Engineer: The surface this antibody Fv covers is mostly helix, with an adjoining strand, on a Dabb family protein from Microbacteriaceae.

Target sequence: MTLRHIVSWKLAETDPELNRQQRRAIADALETLPALIPEILRLEVGSNIRESDTAHDVVLVADYADEAALDAYIVHPEHEKVAAFVRGLAASRVSVDYLV

Starting Fv: VH: EVQLQQSGPELVQPGASVKISCKTSGYISKFFLLHWVKQSHGKSLEWIGGIVPGYGFTSYKQSFKDKATLTVDKSSSTAYMELNSLTSEDSAVYYCATTVGDYWGQGTLVTVSA VL: DILLTQSPAILSVSPGERVSFSCRASQSFDNYIHWFQQRINGSPRLLIEYTSKLASGIPSRFSGSGSGTDFTLTINSVESEDIADYYCQQDEHWPWTFGSGTKLEIK

A model of the two together, with the target as the first chain:
């Protein structure tokens, strides 16, 4: 049984070119984490391709063994650095955690 | 460990501009995020905006968008905040700070005098 | 903008007493609330991050708790060095905001 952690962000940047550059930078930052945090079983970052009033800009999909592994990831120093970077660029954030 | 050293106090006239520096030392990731915070005398802290020096990305609170300009000189590891069109409302202590592992500069007092 | 309301503005306690600081948010959010101490003439100092995680080098007499819209910083036995202003801060929703602060005084 695996816990899937999904996080979606809407970025504060409204210029399309800068927004696209920030999505890439966020993906680069998040993708450094699997090598640093062994609790991450799988990690994928997606950039939104369909614009709408309800669309976000970037999504993280990551898998952990259980809630304890997710908690360890959340408080991990390397995660905290990347999370702060993303929060500095994001206007809003939503998340869903579920068992697969 | 990161250390943040800010420039010294400024006494300026209304309508002028001021540029405050924040020199960083220690290990810095390209995902490093630096914030600027205003504190008027006897009042709470107010977030102004942030800069990611590795990329040059900036973000500003709307009320500061036309007041503050954040820049970085990578060669000297120094970030800057320029405040324009100064009024007495801009008199405050200004801090640079990091988020995670939270380090703060010592603050820079700006006094706008008639 | 998310309003963080801290009450009361001033807490006055005796050494060794337990004290709690209140921070109420104008809307619910996850655990991205942090607490700072600011002594007179000092820079802010991180005490608690992510609602309840004790920051590096901070004494264990400090703790944080809460969820939804109501968050609390607690000092379980106040010492004279704890005289300061205390601020909550959220960085989950742009723009980032600070509470109005609570001043701790020792009787």
């Amino acid at each position: 049984m695996t816990l899937r952690h999904i996080v979606s962000w809407k970025l504060a940047e409204t210029d399309p070119e800068l927004n696209r550059q920030q999505r890439r930078a966020i993906a680069d930052a998040l993708e450094t984490l699997p090598a640093l945090i062994p609790e991450i079983l799988r990690l994928e970052v997606g950039s939104n391709i369909r614009e709408s009033d309800t669309a976000h800009d970037v999504v993280l999909v990551a898998d952990y063994a259980d809630e304890a592994a997710l908690d360890a990831y959340i408080v991990h120093p390397e995660h905290e650095k990347v999370a702060a970077f993303v929060r500095g660029l994001a206007a809003s954030r939503v998340s869903v955690d579920y068992l697969v | 460990e990161v250390q943040l050293q800010q420039s010294g106090p400024e006494l300026v006239q209304p309508g002028a501009s001021v540029k405050i520096s924040c020199k960083t030392s220690g290990y810095i990731s390209k995902f490093f995020l630096l914030h600027w915070v205003k504190q008027s005398h006897g009042k709470s802290l107010e977030w102004i905006g942030g800069i990611v020096p590795g990329y040059g990305f900036t973000s500003y609170k709307q009320s500061f968008k036309d007041k503050a300009t954040l820049t970085v000189d990578k060669s000297s590891s120094t970030a800057y905040m320029e405040l324009n069109s100064l009024t007495s409302e801009d008199s405050a202590v200004y801090y640079c700070a990091t988020t995670v592992g939270d380090y703060w500069g010592q603050g820079t007092l700006v006094t706008v005098s008639a | 903008d998310i309003l963080l309301t801290q009450s009361p503005a001033i807490l006055s306690v005796s050494p060794g007493e337990r004290v709690s600081f209140s921070c109420r948010a104008s809307q619910s959010f996850d655990n991205y609330i942090h607490w700072f101490q600011q002594r007179i003439n000092g820079s802010p100092r991180l005490l608690i991050e992510y609602t309840s995680k004790l920051a590096s080098g901070i004494p264990s007499r400090f703790s944080g708790s809460g969820s939804g819209t109501d968050f609390t910083l607690t000092i379980n036995s106040v010492e004279s060095e704890d005289i300061a202003d205390y601020y909550c801060q959220q960085d989950e929703h742009w723009p980032w905001t600070f509470g109005s602060g609570t001043k701790l005084e020792i009787k």

Analyst: All structures and binding effects here come from computation, not laboratory measurement. Numbering is sequential along each chain; H: and L: mark the heavy and light chains, and unprefixed residues are the target's.

Engineer: With the starting Fv as baseline, is L:Asp91Gly a gain, a loss or neutral?

Analyst: A predicted loss. In CDR-L3, L:Asp91 makes a salt bridge and a backbone hydrogen bond with Arg87. Glycine hardly reaches that arginine, so losing the pairing probably explains it.

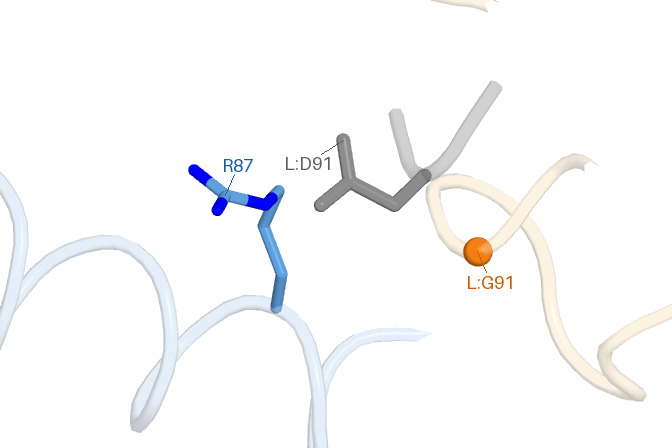
L:Asp91Gly beside Arg87, with old side chains gray, new ones orange and target residues blue. Throughout, dashed lines are the polar contacts of just the one model drawn; only those that persist from model to model count as bonds in the text.

Engineer: What does H:Tyr55Lys + L:Tyr32Asp do to target engagement?

Analyst: Much weaker engagement is predicted. H:Tyr55 in CDR-H2 rests on Ala25, and L:Tyr32 in CDR-L1 on Arg87. Replacing both rings with charges may strip away packing, but the variant has no reliable pose, and neither mutation can be blamed alone.

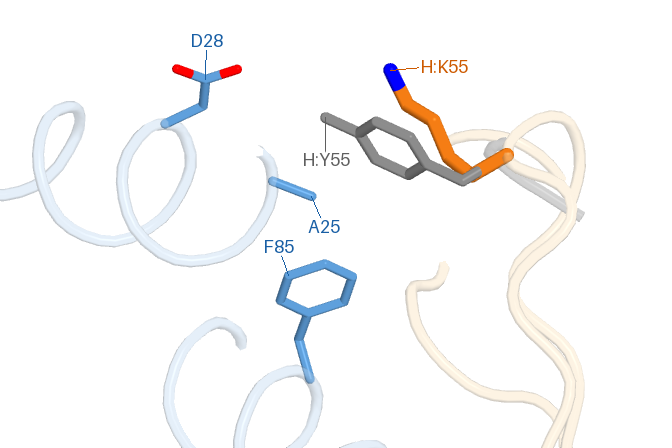
H:Tyr55Lys, overlaid on the baseline pose, near Ala25, Asp28 and Phe85.

Engineer: Is H:Phe57Leu a help, a hindrance or neither?

Analyst: A major hindrance, as modelled. H:Phe57 in CDR-H2 lies against Gln21, Gln22, Ala25 and Leu89, while leucine yields no dependable pose. Hydrophobicity alone seems insufficient; the broad, flat ring probably matters.

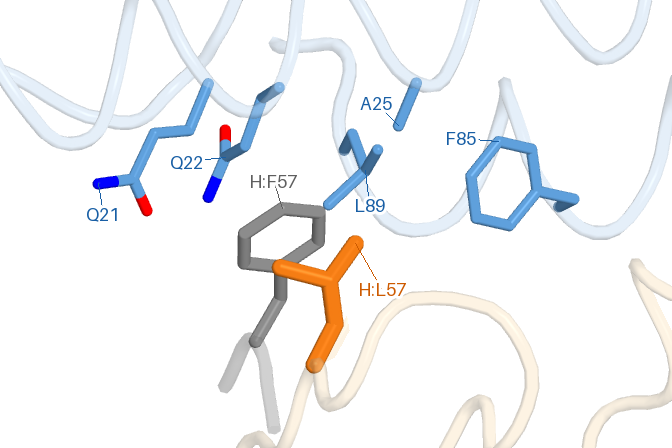
H:Phe57Leu among Gln21, Gln22, Ala25, Phe85 and Leu89.

Engineer: True or false: H:Phe31Asp + H:Tyr55Phe + L:Trp96Asp binds less well than the baseline.

Analyst: True, far less well in prediction. Originally H:Phe31 touches Asp28, Ala29 and Phe85, H:Tyr55 touches Ala25, and L:Trp96 touches Arg87. The variant's placement is uncertain. Putting carboxylates where rings packed could be costly, and the milder H:Tyr55Phe cannot be judged separately.

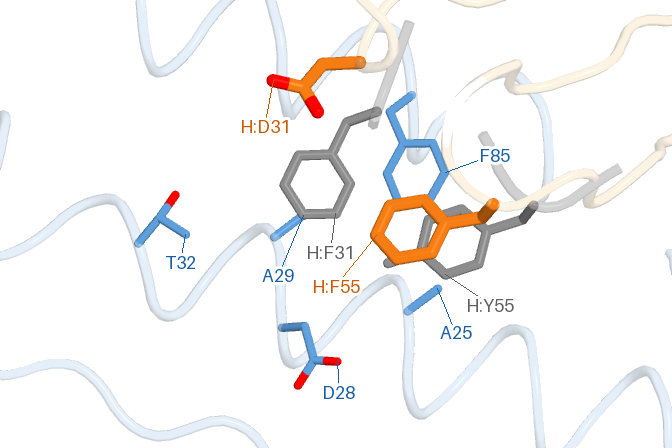
H:Phe31Asp and H:Tyr55Phe near Ala25, Asp28, Ala29 and Phe85.

Engineer: Does H:Leu33His + L:Trp94Val improve binding, or is it a liability?

Analyst: It improves predicted binding and becomes the baseline. Both old residues only graze the target. H:His33 in CDR-H1 hydrogen-bonds to the Phe85 backbone and packs against Phe85, Gly88 and Leu89. L:Val94 in CDR-L3 settles on Gly88, with a main-chain hydrogen bond to Ala90.

Elsewhere, L:His93 gains packing on Ala91, while H:Phe31 leaves Asp28, L:Tyr50 leaves Glu80, and L:Glu49 escapes Glu80's like charge. The fit seems closer, though the mutations' shares are unknown.

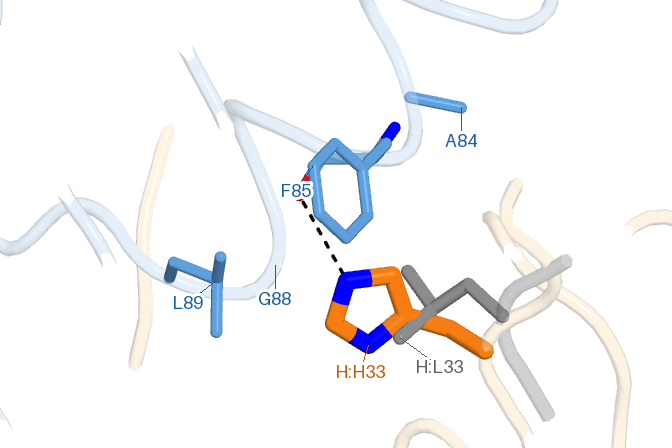
H:Leu33His beside Ala84, Phe85, Gly88 and Leu89.

Engineer: Does H:Phe57Gly + L:Asp30Ser + L:Asp91Tyr sacrifice binding strength?

Analyst: Yes, predicted strength falls steeply. The variant removes the ring on Ala25 and Leu89, L:Asp30's salt bridge to Arg93, and L:Asp91's to Arg87. No convincing pose emerges. That fits the earlier losses at H:57 and L:91, without isolating L:Asp30.

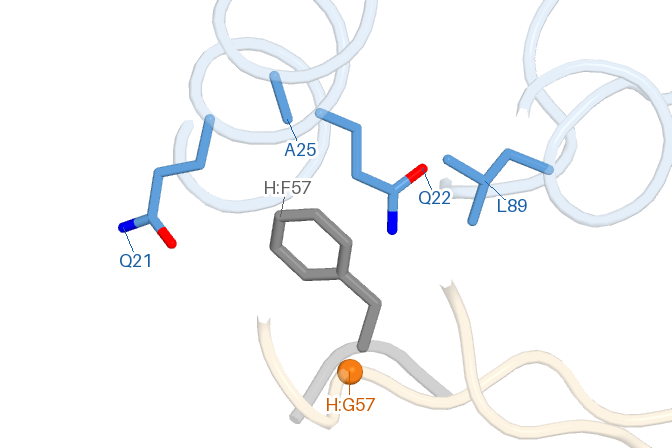
H:Phe57Gly, overlaid on the baseline pose, near Gln21, Gln22, Ala25 and Leu89.

Engineer: How would you label L:Tyr32Trp: gain, loss or neutral?

Analyst: A computed loss. Tryptophan packs on Arg87 as tyrosine does, but the framework's L:Glu49 is again close to Glu80. The larger ring may shift the fit enough to bring those negative charges together.

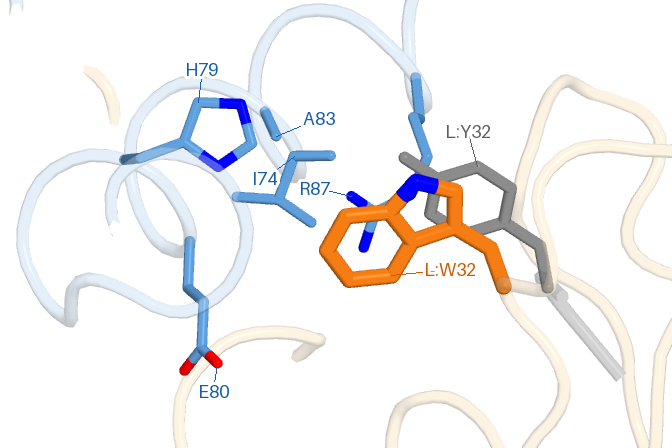
L:Tyr32Trp near His79, Glu80, Ala83 and Arg87.

Engineer: What consequence do you predict for H:Phe31Tyr?

Analyst: Probably stronger engagement, and it joins the baseline. This CDR-H1 position packs on Ala29 and Phe85 with either ring, so the contacts leave the gain unexplained.

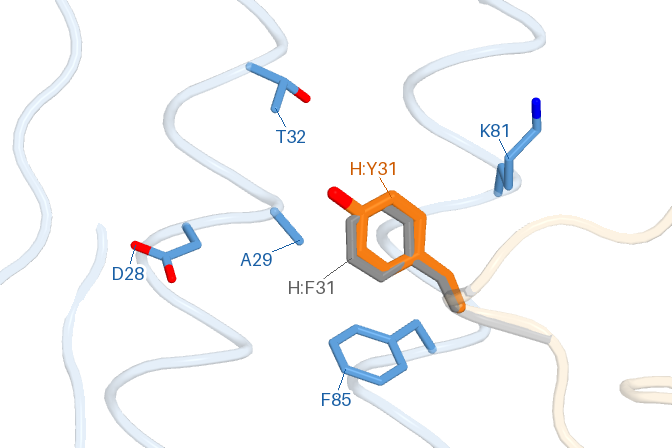
H:Phe31Tyr near Ala29, Thr32, Lys81 and Phe85.

Engineer: Your verdict on H:Val100Asn: help, hindrance or neither?

Analyst: Neither, in the model, so valine stays. It just brushes Arg87 from CDR-H3, and asparagine makes no lasting contact, suggesting little is at stake.

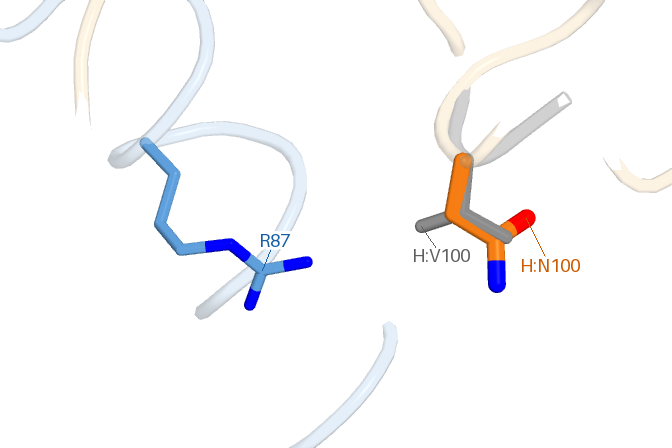
H:Val100Asn beside Arg87.

Engineer: True or false: H:Tyr31Leu falls short of the baseline.

Analyst: False; it is predicted to bind about as well, and tyrosine stays. Leucine keeps Ala29 and Phe85 and adds Val82. This hydrophobic patch apparently requires neither a ring nor a hydroxyl.

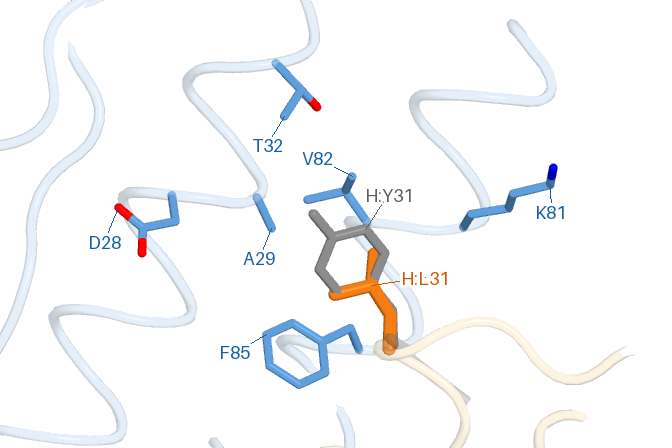
H:Tyr31Leu near Ala29, Val82 and Phe85.

Engineer: Is H:Ser29Leu + L:His93Ser an improvement or a liability?

Analyst: Neither; it is computed as neutral and is not kept. H:Leu29 packs on Lys81, which serine only skims. L:Ser93 retains histidine's packing and backbone hydrogen bond at Ala91 but loses Ser92. The effects could be small, or could cancel.

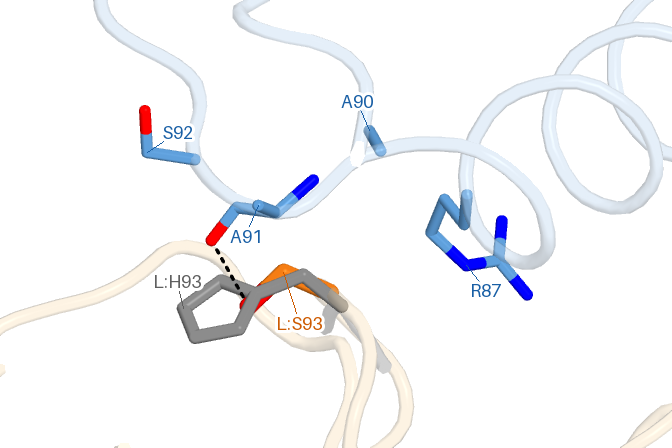
L:His93Ser near Ala90, Ala91 and Ser92.

Engineer: Does L:His93Val give up binding strength?

Analyst: No, predicted strength improves, making this the baseline. Valine forfeits the hydrogen bond to Ala91's backbone but extends packing from Ala91 and Ser92 to Ala90. A compact nonpolar side chain appears to suit these small residues better than that bond does.

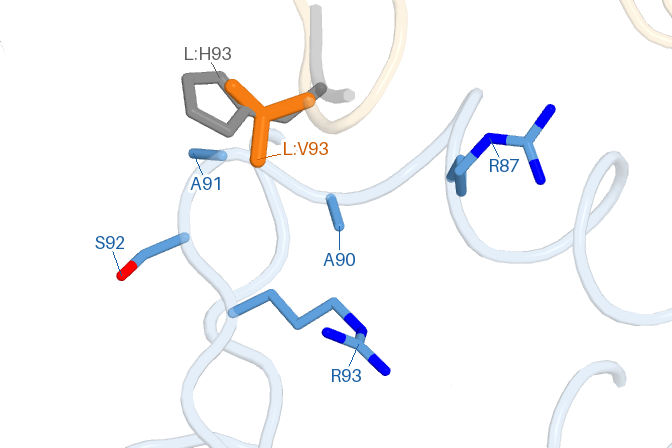
L:His93Val against Ala90, Ala91 and Ser92.

Engineer: Gain, loss or neutral for H:Gly54Ala + L:Lys53Arg + L:Trp96Phe?

Analyst: A predicted gain, and all three carry forward. In CDR-L2, L:Arg53 forms a salt bridge with Glu80, which lysine scarcely reaches in the preceding baseline. L:Trp96 has by then lost steady contact, whereas the smaller L:Phe96 packs on Arg87 and Gly88. H:54 stays off the target with either residue.

H:Tyr31 also picks up Val82, and H:Ser59 hydrogen-bonds to Gly88's backbone. The light-chain contacts are plausible contributors, but no mutation is isolated.

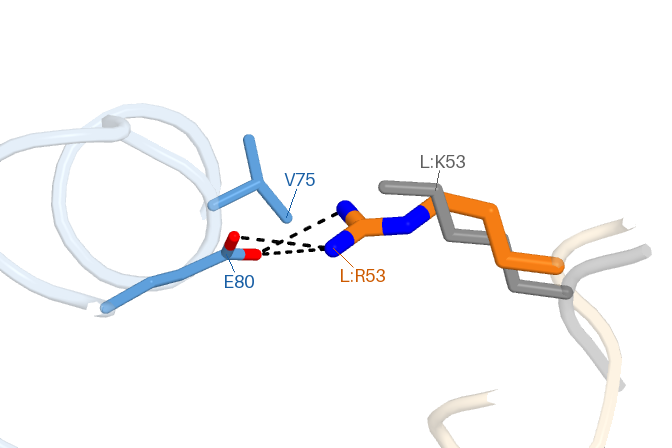
L:Lys53Arg near Val75 and Glu80.

Engineer: How should H:Asp102Lys affect engagement?

Analyst: Probably no change, so aspartate stays. Neither residue holds a target contact from this CDR-H3 position, which may be why reversing the charge matters little.

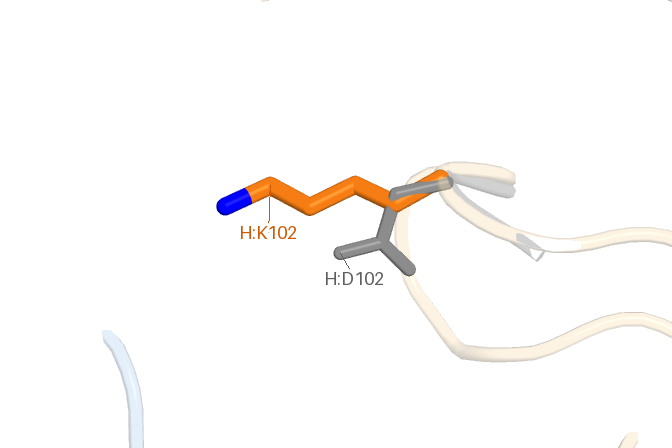
H:Asp102Lys, with no target residue close enough to draw.

Engineer: Does H:Lys30Ile + H:Val100Leu + L:Glu92Asp help, hinder or do neither?

Analyst: Neither, by prediction, and the baseline stands. H:30 remains out of contact, and H:100 still only brushes Arg87. L:Glu92 grazes Arg87, whereas L:Asp92 makes a salt bridge and backbone hydrogen bond with Arg93. L:Tyr32 gains packing on Arg93, and L:Tyr50 on Glu80. Why these additions bring no net benefit is unclear.

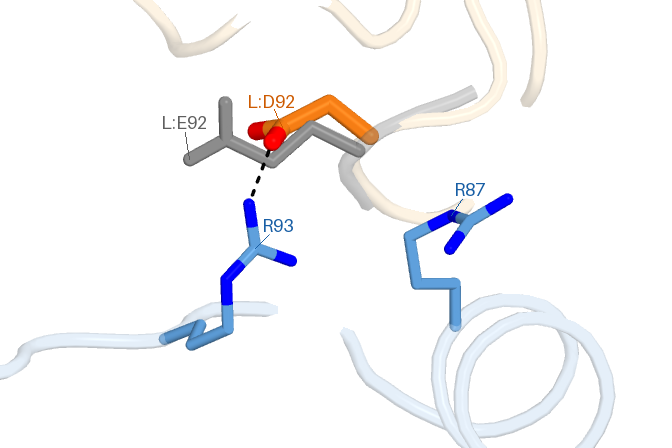
L:Glu92Asp near Arg87 and Arg93.

Engineer: Which design comes out best overall?

Analyst: The one carrying H:Phe31Tyr + H:Leu33His + H:Gly54Ala + L:Lys53Arg + L:His93Val + L:Trp94Val + L:Trp96Phe. It is predicted to bind far better than the start, with a confidently modelled interface.

Its sequences: VH: EVQLQQSGPELVQPGASVKISCKTSGYISKYFHLHWVKQSHGKSLEWIGGIVPAYGFTSYKQSFKDKATLTVDKSSSTAYMELNSLTSEDSAVYYCATTVGDYWGQGTLVTVSA VL: DILLTQSPAILSVSPGERVSFSCRASQSFDNYIHWFQQRINGSPRLLIEYTSRLASGIPSRFSGSGSGTDFTLTINSVESEDIADYYCQQDEVVPFTFGSGTKLEIK

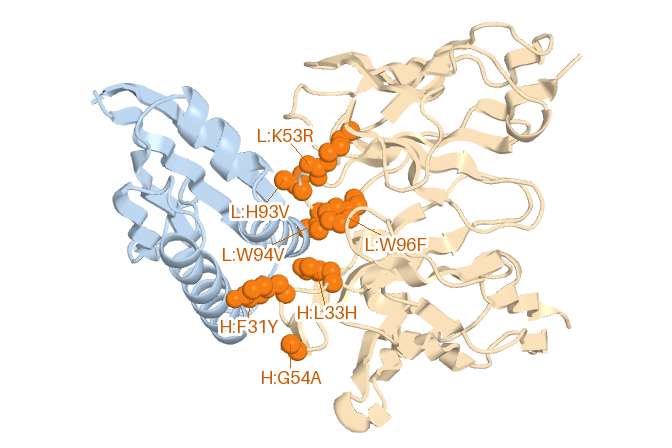
The whole final complex, with the target pale blue, the binder pale orange and changed side chains as orange spheres.

Engineer: So what does this target want from a binder?

Analyst: The predictions favor phenylalanine at H:57 against Gln21, Gln22, Ala25 and Leu89, and tyrosine or leucine at H:31 over Ala29, Val82 and Phe85. Arg87 is best served by aspartate at L:91 and tyrosine at L:32, while Ala90 to Ser92 suits valine at L:93.

With support only from combined mutations, they also favor histidine at H:33 for the Phe85 backbone, valine at L:94 and phenylalanine at L:96 around Gly88, and arginine at L:53 for Glu80, while retaining H:Tyr55 on Ala25 and L:Asp30 opposite Arg93.

They argue against shrinking H:57, removing the L:91 carboxylate, enlarging L:32 to tryptophan and, less certainly, replacing packed rings with charges. They suggest little to gain from the changes tried at H:100 and H:102, which lie at or beyond the interface's edge.